Designing a minibinder against a bacterial DUF192 domain-containing protein

The target is a bacterial DUF192 domain-containing protein, with the sequence: MRINRHLSAWVSAGLLLAALAGQAGGQEVSEHGNPWVRVTVGKVTVQAEAVRTPERLFLGLSYRTGLPEGRGMLFFMPNQEVQNFCMRGMRLPLDLIWISAGRVAGITRNVPPTFPGDLTSPAPVNQVLEVPGGFADRHGIKAGDPVRWQ

The starting design is a 92-residue helical minibinder: MINLGEGSKYGKAFFKALAKYLDEEELKEAKKFLSSIIDSFFDIEEQKKAYKEYKEKKKEELKKILKKLEKDDNEKVRFMAEFFSNILLKIL

Co-folded model of the target and the binder:
């Protein structure tokens, strides 16, 4: 583990926090209590919050005031079917990347936070990745691209 | 985020299943309460107020029904039952 980000002198005084924080894959949770996963879509990697429970799937990214370019949320749906999403409570525009069988099934691009309707997947899907609006175009992400997470 | 409102696939399946355990007046009251839990999802104090106003005898009955519905054959029913059960645990 690199601890030299710099050193701060008190790190050399024997604190072990960096060793705990850096080594356990998926051990840390976000400030909102969601586990982190690293999602690779095509050639780009996103540090996403993973949500699986009904209340977390319902909460989503609602009321978040920021979503940095390399961040997002990976929704693990209870089944593979045509999914209905919405922008209720959103304050930021989003791209929705619909995922089936480890590939991008489709992309709903640049949805404004005020969009009032349903966002329907183009095919049955079992994961959805939400990222900042415009992300897919900026990174050349398209249907058929491979998706993995760890 | 997923759409769970009363008119959604999830809401429709759940309230149809709930109706098997409640008479018409009980279902009307439960629908009102559970819809208010959804509508006030982001306001725990409003959720606590709604729960406090729900009749005490019916709270335990609803919790028992939700536990049964967590094992329903329909996965959308199970999903919604878990959703409500977890919220009710938080608002004590």
């Amino acid at each position: 583990m690199r601890i030299n980000r710099h050193l701060s002198a008190w790190v050399s005084a024997g604190l072990l926090l960096a060793a705990l924080a850096g080594q356990a894959g998926g051990q840390e949770v976000s400030e909102h209590g969601n586990p982190w996963v690293r999602v690779t879509v095509g050639k780009v990697t996103v540090q996403a919050e993973a949500v699986r429970t009904p209340e977390r799937l319902f909460l989503g990214l609602s009321y978040r005031t920021g979503l940095p370019e390399g961040r997002g949320m990976l929704f693990f749906m209870p089944n593979q079917e045509v999914q209905n999403f919405c922008m209720r409570g959103m304050r930021l525009p989003l791209d929705l990347i619909w995922i089936s069988a480890g590939r991008v099934a489709g992309i709903t691009r640049n949805v404004p936070p005020t969009f009032p309707g349903d966002l329907t997947s183009p095919a049955p899907v079992n994961q959805v990745l939400e990222v900042p609006g415009g992300f897919a175009d900026r990174h050349g992400i398209k249907a058929g691209d491979p998706v993995r997470w760890q | 985020m997923i759409n769970l409102g009363e008119g959604s696939k999830y809401g429709k399946a759940f309230f149809k299943a709930l109706a098997k355990y409640l008479d018409e007046e009980e279902l009307k009251e439960a629908k009102k309460f559970l819809s208010s839990i959804i509508d006030s999802f982001f306001d725990i104090e409003e959720q606590k107020k709604a729960y406090k106003e729900y009749k005490e005898k019916k709270k335990e009955e609803l919790k028992k029904i939700l536990k049964k519905l967590e094992k329903d054959d329909n996965e959308k029913v199970r999903f919604m039952a878990e959703f409500f059960s977890n919220i009710l645990l938080k608002i004590l």

The binder's N-terminal loop lies along the target, with Met1, Ile2 and Asn3 making backbone hydrogen bonds to target Cys86, Leu57 and Asn84, respectively. Binder Leu4, Ile38, Phe41 and Phe83 gather around Phe58 on a short target helix, and binder Lys76 forms a salt bridge with target Glu81. Every structure and every change in binding here comes from computation, not experiment. Each round edits the best design so far, called the parent, and is judged against it.

1. What is the expected affinity change for Met1→Gly + Phe79→Asn? Prediction: a decrease. Met1 lies against target Phe58, Leu59, Ser62, Cys86 and Arg88, whereas glycine keeps only the backbone bond to Cys86. In binder helix 5, Asn79 still reaches target Pro54 but gives up Leu57 and Pro78. Both edits remove nonpolar surface, a likely cause of the loss.

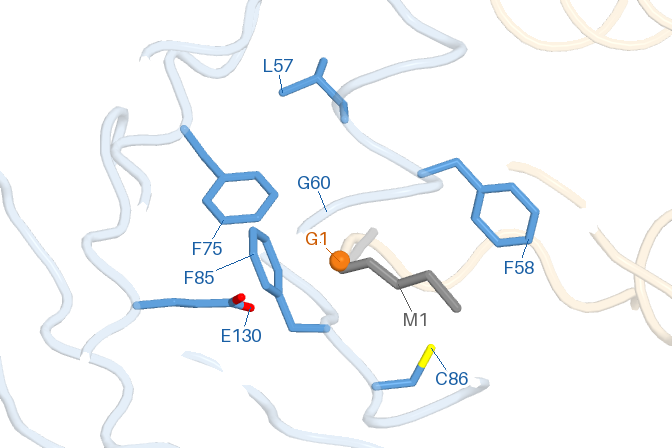
Met1→Gly near target Phe58, Cys86 and Glu130, with the old side chain in gray, the new in orange and target residues in blue. In every panel, a dashed line is a polar contact in that particular model; the text follows the consensus of the predictions, so the two can differ.

2. Is there any binding benefit from Lys9→Leu + Ile38→Asp? Prediction: none, the pair is a serious liability. Lys9, in helix 1, hydrogen-bonds to the backbone of target Val82, which a leucine side chain cannot do. Ile38, in helix 2, rests on target Phe58, a poor neighbor for a carboxylate. The variant cannot be placed reliably, so these explanations rest on the parent's contacts.

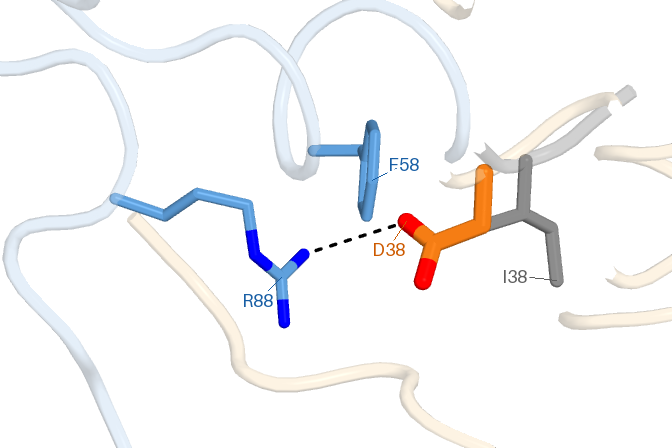
Ile38→Asp, shown with target Phe58 and Arg88.

3. Is the Leu4→Lys + Glu75→Ala variant the better binder? Prediction: no, it is worse. Lys4 keeps leucine's contact with target Phe58 but brings a positive charge close to target Arg88. Ala75, in helix 5, still touches target Asn79 but cannot hydrogen-bond to it as glutamate does. Repulsion and the missing bond may both contribute.

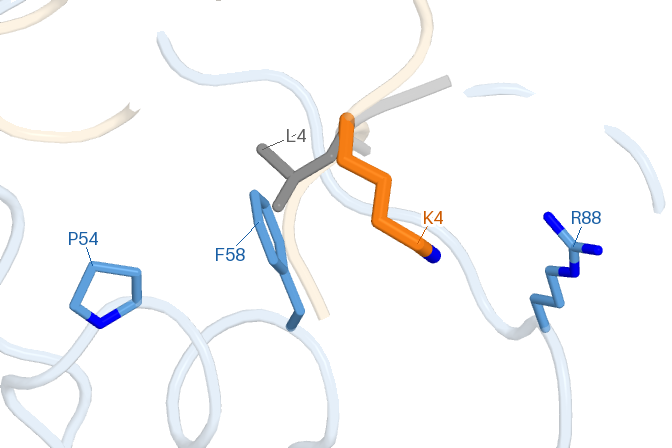
Leu4→Lys, shown with target Pro54, Phe58 and Arg88.

4. Does the Ile2→Met + Phe42→Met variant bind more tightly than the parent? Prediction: no, about as tightly. Met2 keeps the backbone bond to target Leu57 and trades contact with Phe58 for Phe85. Met42, in the loop after helix 2, holds target Leu59 and Tyr63 but releases Ser62 and Arg88. Both positions stay hydrophobic, which may explain the tolerance. The parent stays.

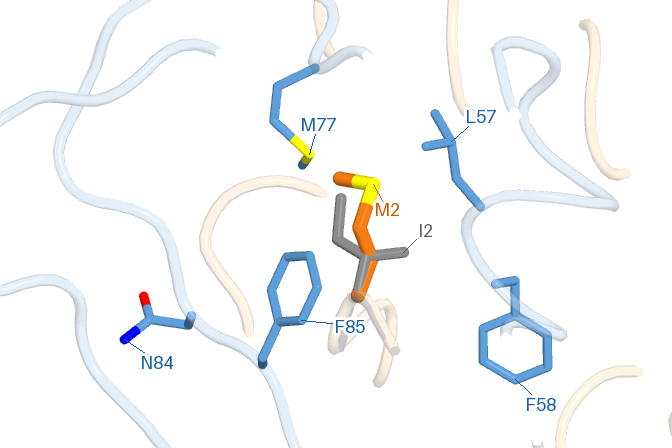
Ile2→Met, shown with target Leu57, Phe58, Met77 and Phe85.

5. Does Met1→Trp + Tyr10→Asn make the binder less effective? Prediction: yes, less effective. Trp1 settles elsewhere, against target Leu57, Met77, Pro78 and Phe85, with a hydrogen bond to Gln83. The backbone bonds of binder residues 1 and 2 disappear, suggesting that the bulky ring displaces the loop. Position 10, in helix 1, only grazes the target with either side chain.

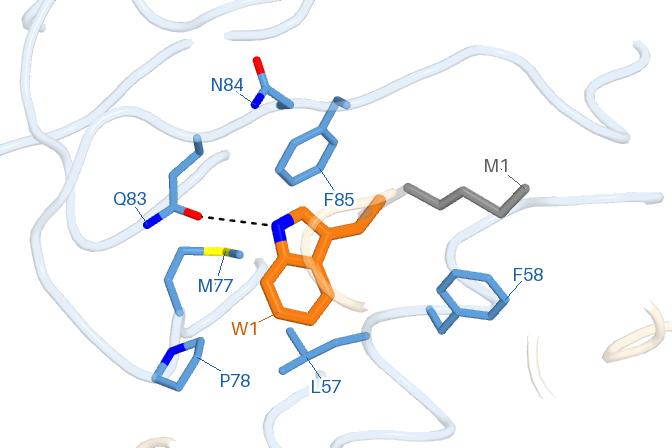
Met1→Trp, shown with target Leu57, Met77, Pro78, Gln83 and Phe85.

6. Is Ile2→Tyr + Phe79→Asp neutral for binding? Prediction: no, it is strongly detrimental. No trustworthy bound structure emerges. In the parent, Ile2 fits among target Leu57, Phe58 and Met77, where tyrosine may be too large, and Phe79 covers target Pro54, Leu57 and Pro78, where a charge would be costly to bury.

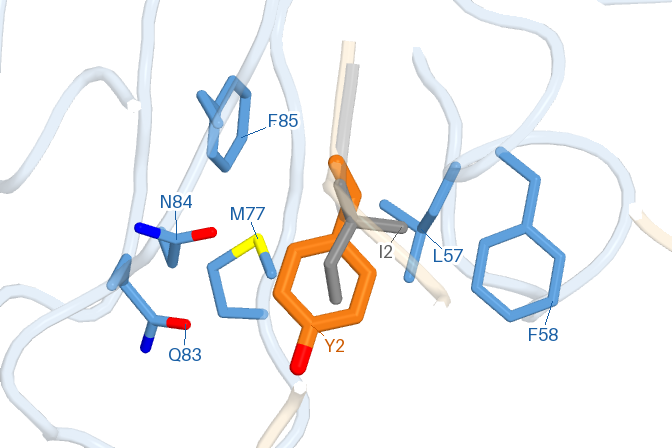
Ile2→Tyr, shown with target Leu57, Phe58 and Met77.

7. How is affinity expected to change with Phe41→Tyr + Ile44→Lys? Prediction: it increases. Tyr41, in the loop after helix 2, keeps phenylalanine's contacts with target Glu55 and Phe58, loses Leu59 and adds a hydrogen bond to Glu55. That bond is a plausible source of the gain, though Lys44, which makes no lasting target contact from helix 3, could help indirectly. This variant becomes the parent.

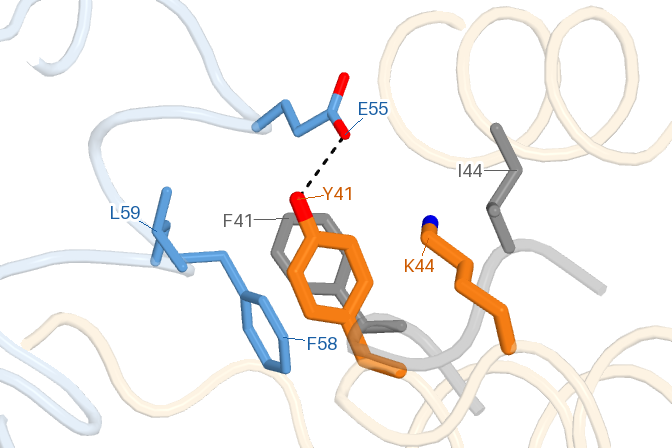
Phe41→Tyr + Ile44→Lys, shown with target Glu55, Phe58 and Leu59.

8. Does Ala50→Glu + Glu75→Pro bring any binding benefit? Prediction: none, it is a liability. Position 50, in helix 3, stays clear of the target. Pro75 loses glutamate's hydrogen bond to target Asn79 and only brushes that residue. Binder Tyr41 and Phe42 also shed some contacts while Met1 gains others, so the cost is hard to assign.

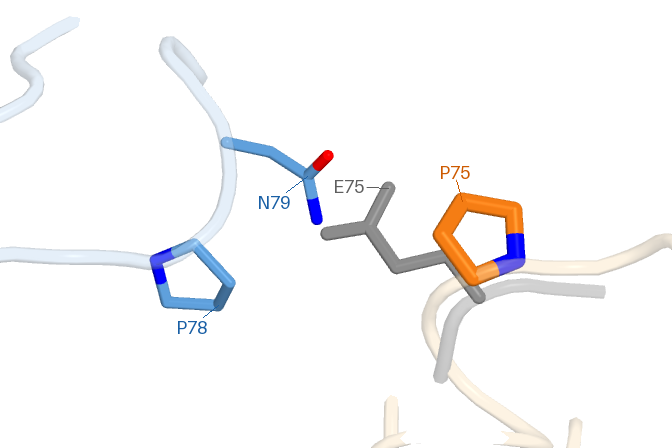
Glu75→Pro, shown with target Pro78 and Asn79.

9. Is Gly11→Lys + Lys64→Glu the better binder here? Prediction: yes, far better. Neither position, in helices 1 and 4, holds a target contact before or after. Elsewhere, binder Met1 gains target Phe75 and Met87, Ile2 regains Phe58, and Lys9 loses its bond to Val82. The contacts do not readily explain so large a gain; replacing a helical glycine may steady the fold. Both edits carry forward.

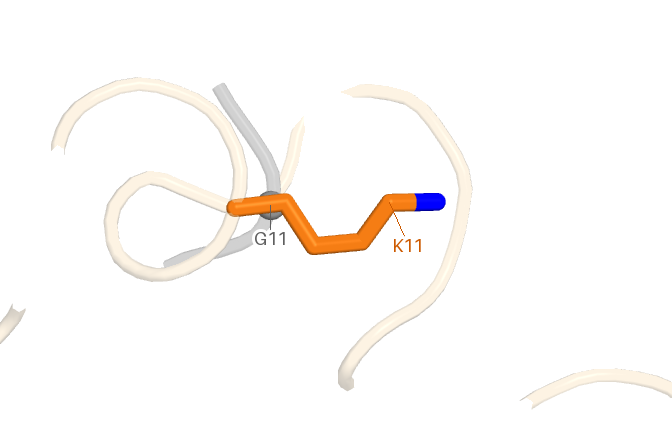
Gly11→Lys, with no target residue near enough to be drawn.

10. Does Lys59→Arg + Glu75→Pro give tighter binding than the parent? Prediction: yes, tighter. Position 59, in helix 4, is away from the interface. In this parent, Glu75 hydrogen-bonds to target Asn79 but also lies near the like-charged target Glu81. Proline drops both bond and charge while staying against Asn79. Binder Lys9 recovers its bond to target Val82, and Tyr10 gains bonds to Asn79 and Gln83. The same proline appears in the weaker variant of round 8, so its value may depend on the parent or the accompanying edit. This variant is the new parent.

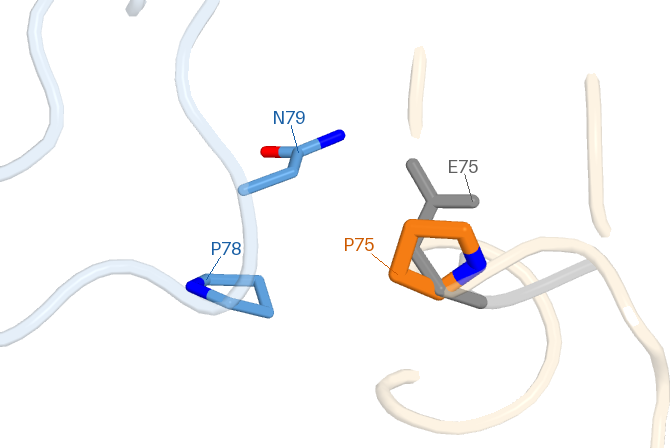
Glu75→Pro, shown with target Pro78 and Asn79.

11. Does Met1→Tyr + Phe79→Tyr leave the binder less effective? Prediction: yes, much less effective. Tyr1 keeps its backbone bonds and adds a hydrogen bond to the backbone of target Arg88, but loses Met87 and Met90. Tyr79 keeps phenylalanine's contacts and bonds to the backbone of target Pro54. The contacts alone leave the drop unexplained; perhaps the new bonds do not repay the cost of taking hydroxyls out of water.

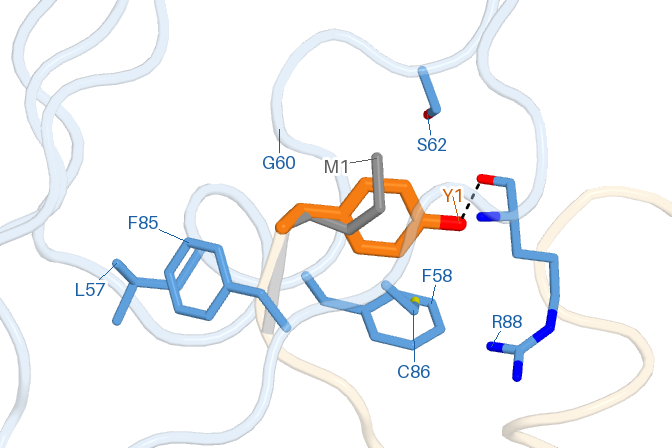
Met1→Tyr, shown with target Phe58, Ser62, Cys86 and Arg88.

12. Is Ile2→Asn + Ile87→Asn a neutral change? Prediction: no, it is very detrimental. Asn2 leaves target Leu57, Phe58 and Met77 and instead bonds to Cys86 and Glu130, the partners of binder Met1, which itself loses contacts. The loop appears to slip without its hydrophobic anchor. Position 87, in helix 5, only skims target Glu55 either way, though asparagine could weaken that helix.

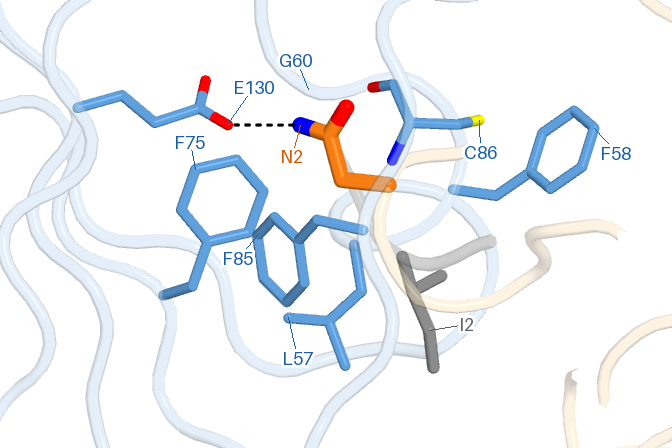
Ile2→Asn, shown with target Leu57, Phe58, Phe85, Cys86 and Glu130.

13. What affinity change is expected from Lys9→Glu + Phe79→Met? Prediction: a large decrease. Glu9 cannot donate lysine's hydrogen bond to target Val82 and makes no stable contact. Met79 retains target Pro54 and Pro78 but misses Leu57, and binder Tyr41 loses its hold on target Glu55. Hydrophobicity alone may not suffice at position 79, although the charge reversal could be responsible instead.

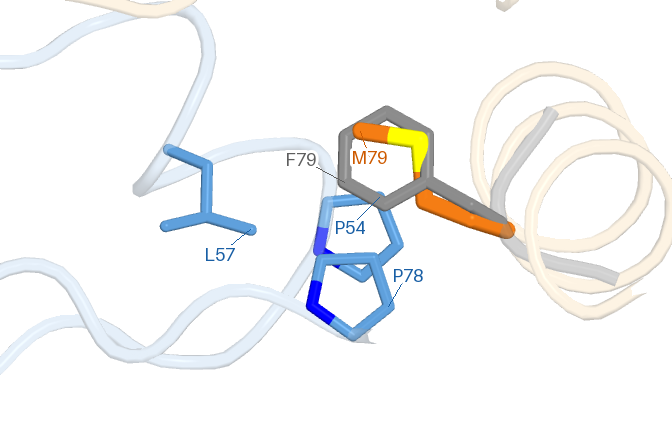
Phe79→Met, shown with target Pro54, Leu57 and Pro78.

14. Any binding benefit from Ile2→Ser + Phe42→Arg? Prediction: none, it is a severe liability. The variant's position on the target is too uncertain to read contacts from. Serine is probably too small and polar to replace Ile2, and arginine puts a charge where Phe42 meets target Phe58, Leu59, Ser62 and Tyr63.

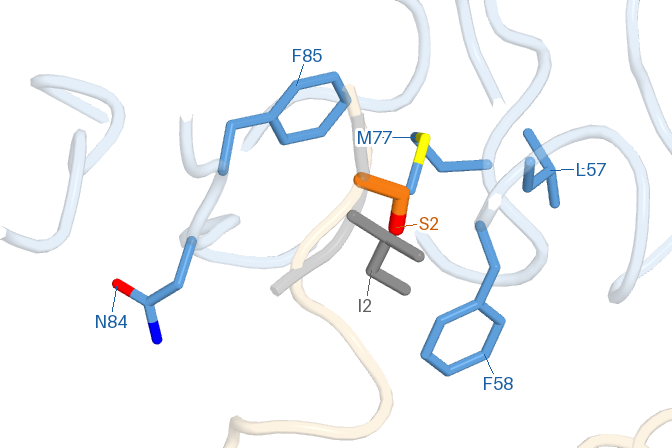
Ile2→Ser, shown with target Leu57, Phe58 and Met77.

15. Does Glu82→Arg + Asn86→Leu make the better binder? Prediction: no, a worse one. Both positions lie in helix 5. Arg82 touches target Pro54 as glutamate does, and Leu86, like asparagine, hardly reaches target Glu55. These unchanged contacts explain little, though binder Lys9 does lose its bond to target Val82, and Tyr41 sits less closely against Glu55.

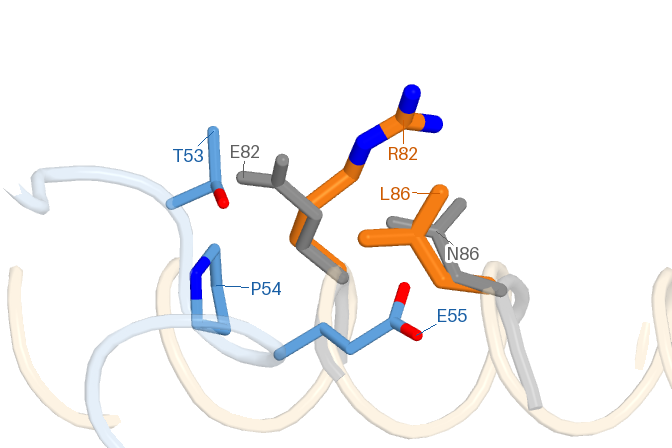
Glu82→Arg + Asn86→Leu, shown with target Thr53, Pro54 and Glu55.

16. Does the Ile2→Pro + Lys90→Arg variant hold the target more tightly than the parent? Prediction: no, less tightly. Arg90, in helix 5, preserves lysine's salt bridge with target Glu55. Pro2 finds nonpolar partners in target Leu57, Phe75, Met77 and Phe85, but loses Phe58 and the backbone bond to Leu57. Proline has no amide hydrogen to donate, making it the likelier cause.

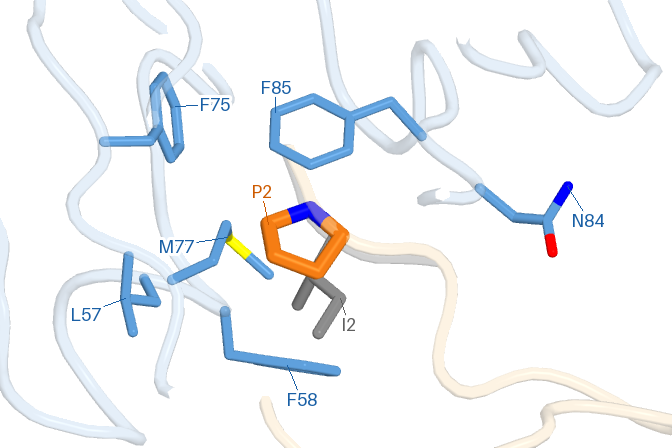
Ile2→Pro, shown with target Leu57, Phe75, Met77 and Phe85.

17. Does Leu4→His + Ile38→Met render the binder less effective? Prediction: yes, far less effective. Both new side chains still touch target Phe58, and His4 also reaches Arg88. Binder Tyr10 loses its bond to target Asn79, while Phe42 leaves Phe58 and Phe79 and Met80 move onto it. The cluster around that ring seems to rearrange, perhaps because branched aliphatic side chains fit it better.

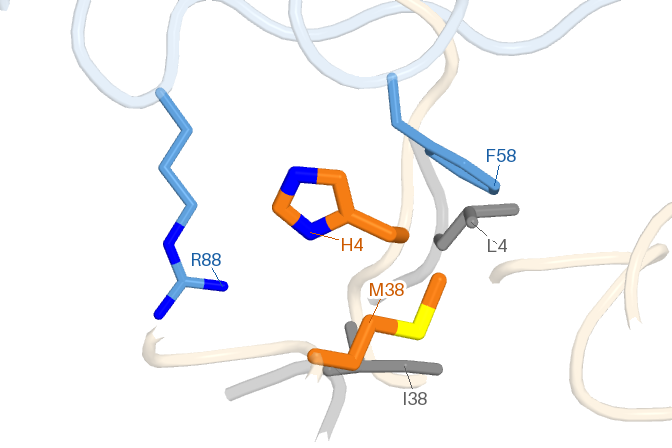
Leu4→His + Ile38→Met, shown with target Phe58 and Arg88.

18. Is Asn3→Asp + Ile87→Val neutral as far as binding goes? Prediction: yes, about neutral. Asp3 keeps the backbone bond to target Asn84 and the contacts with Phe85 and Cys86, but swaps a hydrogen bond to target Asp118 for a like-charge encounter. Val87 sits closer to target Glu55 than isoleucine does. The effects may cancel, or the backbone may be what matters at position 3. The parent stays.

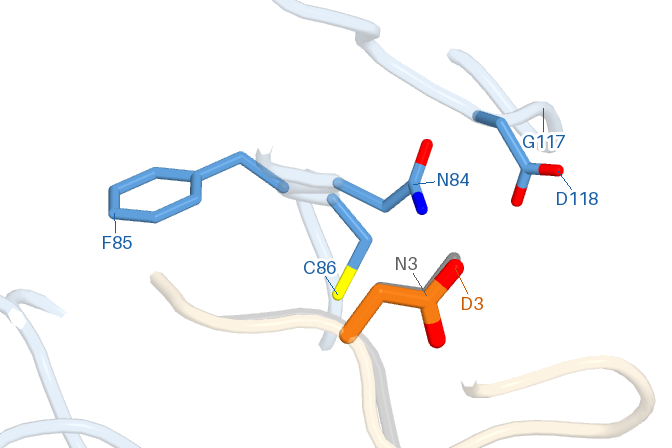
Asn3→Asp, shown with target Asn84, Cys86 and Asp118.

The best design overall comes from round 10 and carries Gly11→Lys + Phe41→Tyr + Ile44→Lys + Lys59→Arg + Lys64→Glu + Glu75→Pro. It is predicted to bind far better than the starting design, with a confidently modelled interface.

Its sequence is: MINLGEGSKYKKAFFKALAKYLDEEELKEAKKFLSSIIDSYFDKEEQKKAYKEYKEKKREELKEILKKLEKDDNPKVRFMAEFFSNILLKIL

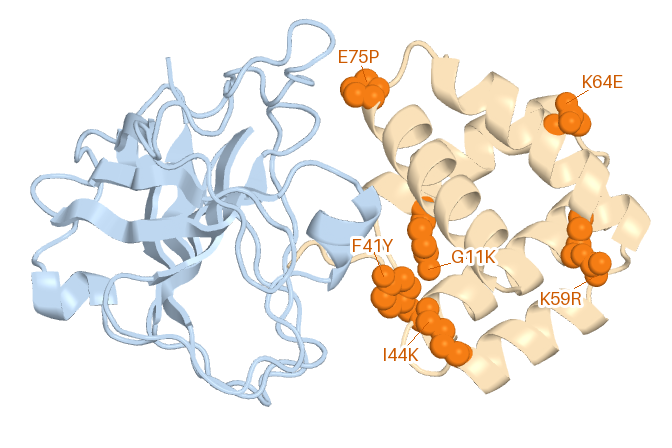
The whole final complex, with the target in pale blue, the binder in pale orange and the side chains that differ from the start as orange spheres.

What does this target want from a binder? Since the edits come in pairs, preferences at single positions are inferences. The predictions favor an N-terminal loop whose backbone bonds to target Cys86, Leu57 and Asn84, with methionine at position 1 and isoleucine or methionine at position 2. They favor a hydrophobic cover over the target helix bearing Pro54, Leu57 and Phe58, supplied by binder Leu4, Ile38, Phe79, Phe83 and a nonpolar residue at 42.

Around that core, they favor polar partners: binder Tyr41 and Lys90 for target Glu55, Lys76 for Glu81, Lys9 for the backbone of Val82, and Tyr10 for Asn79 and Gln83. Positions off the interface deserve attention too, as the largest predicted gain comes from Lys11 with Glu64.

The predictions disfavor glycine or aromatic rings at position 1, polar residues or proline at position 2, every replacement tried for Phe79, and new charges within the hydrophobic cluster. An added hydrogen bond does not guarantee a predicted gain, and seems most useful at the rim of an intact nonpolar core.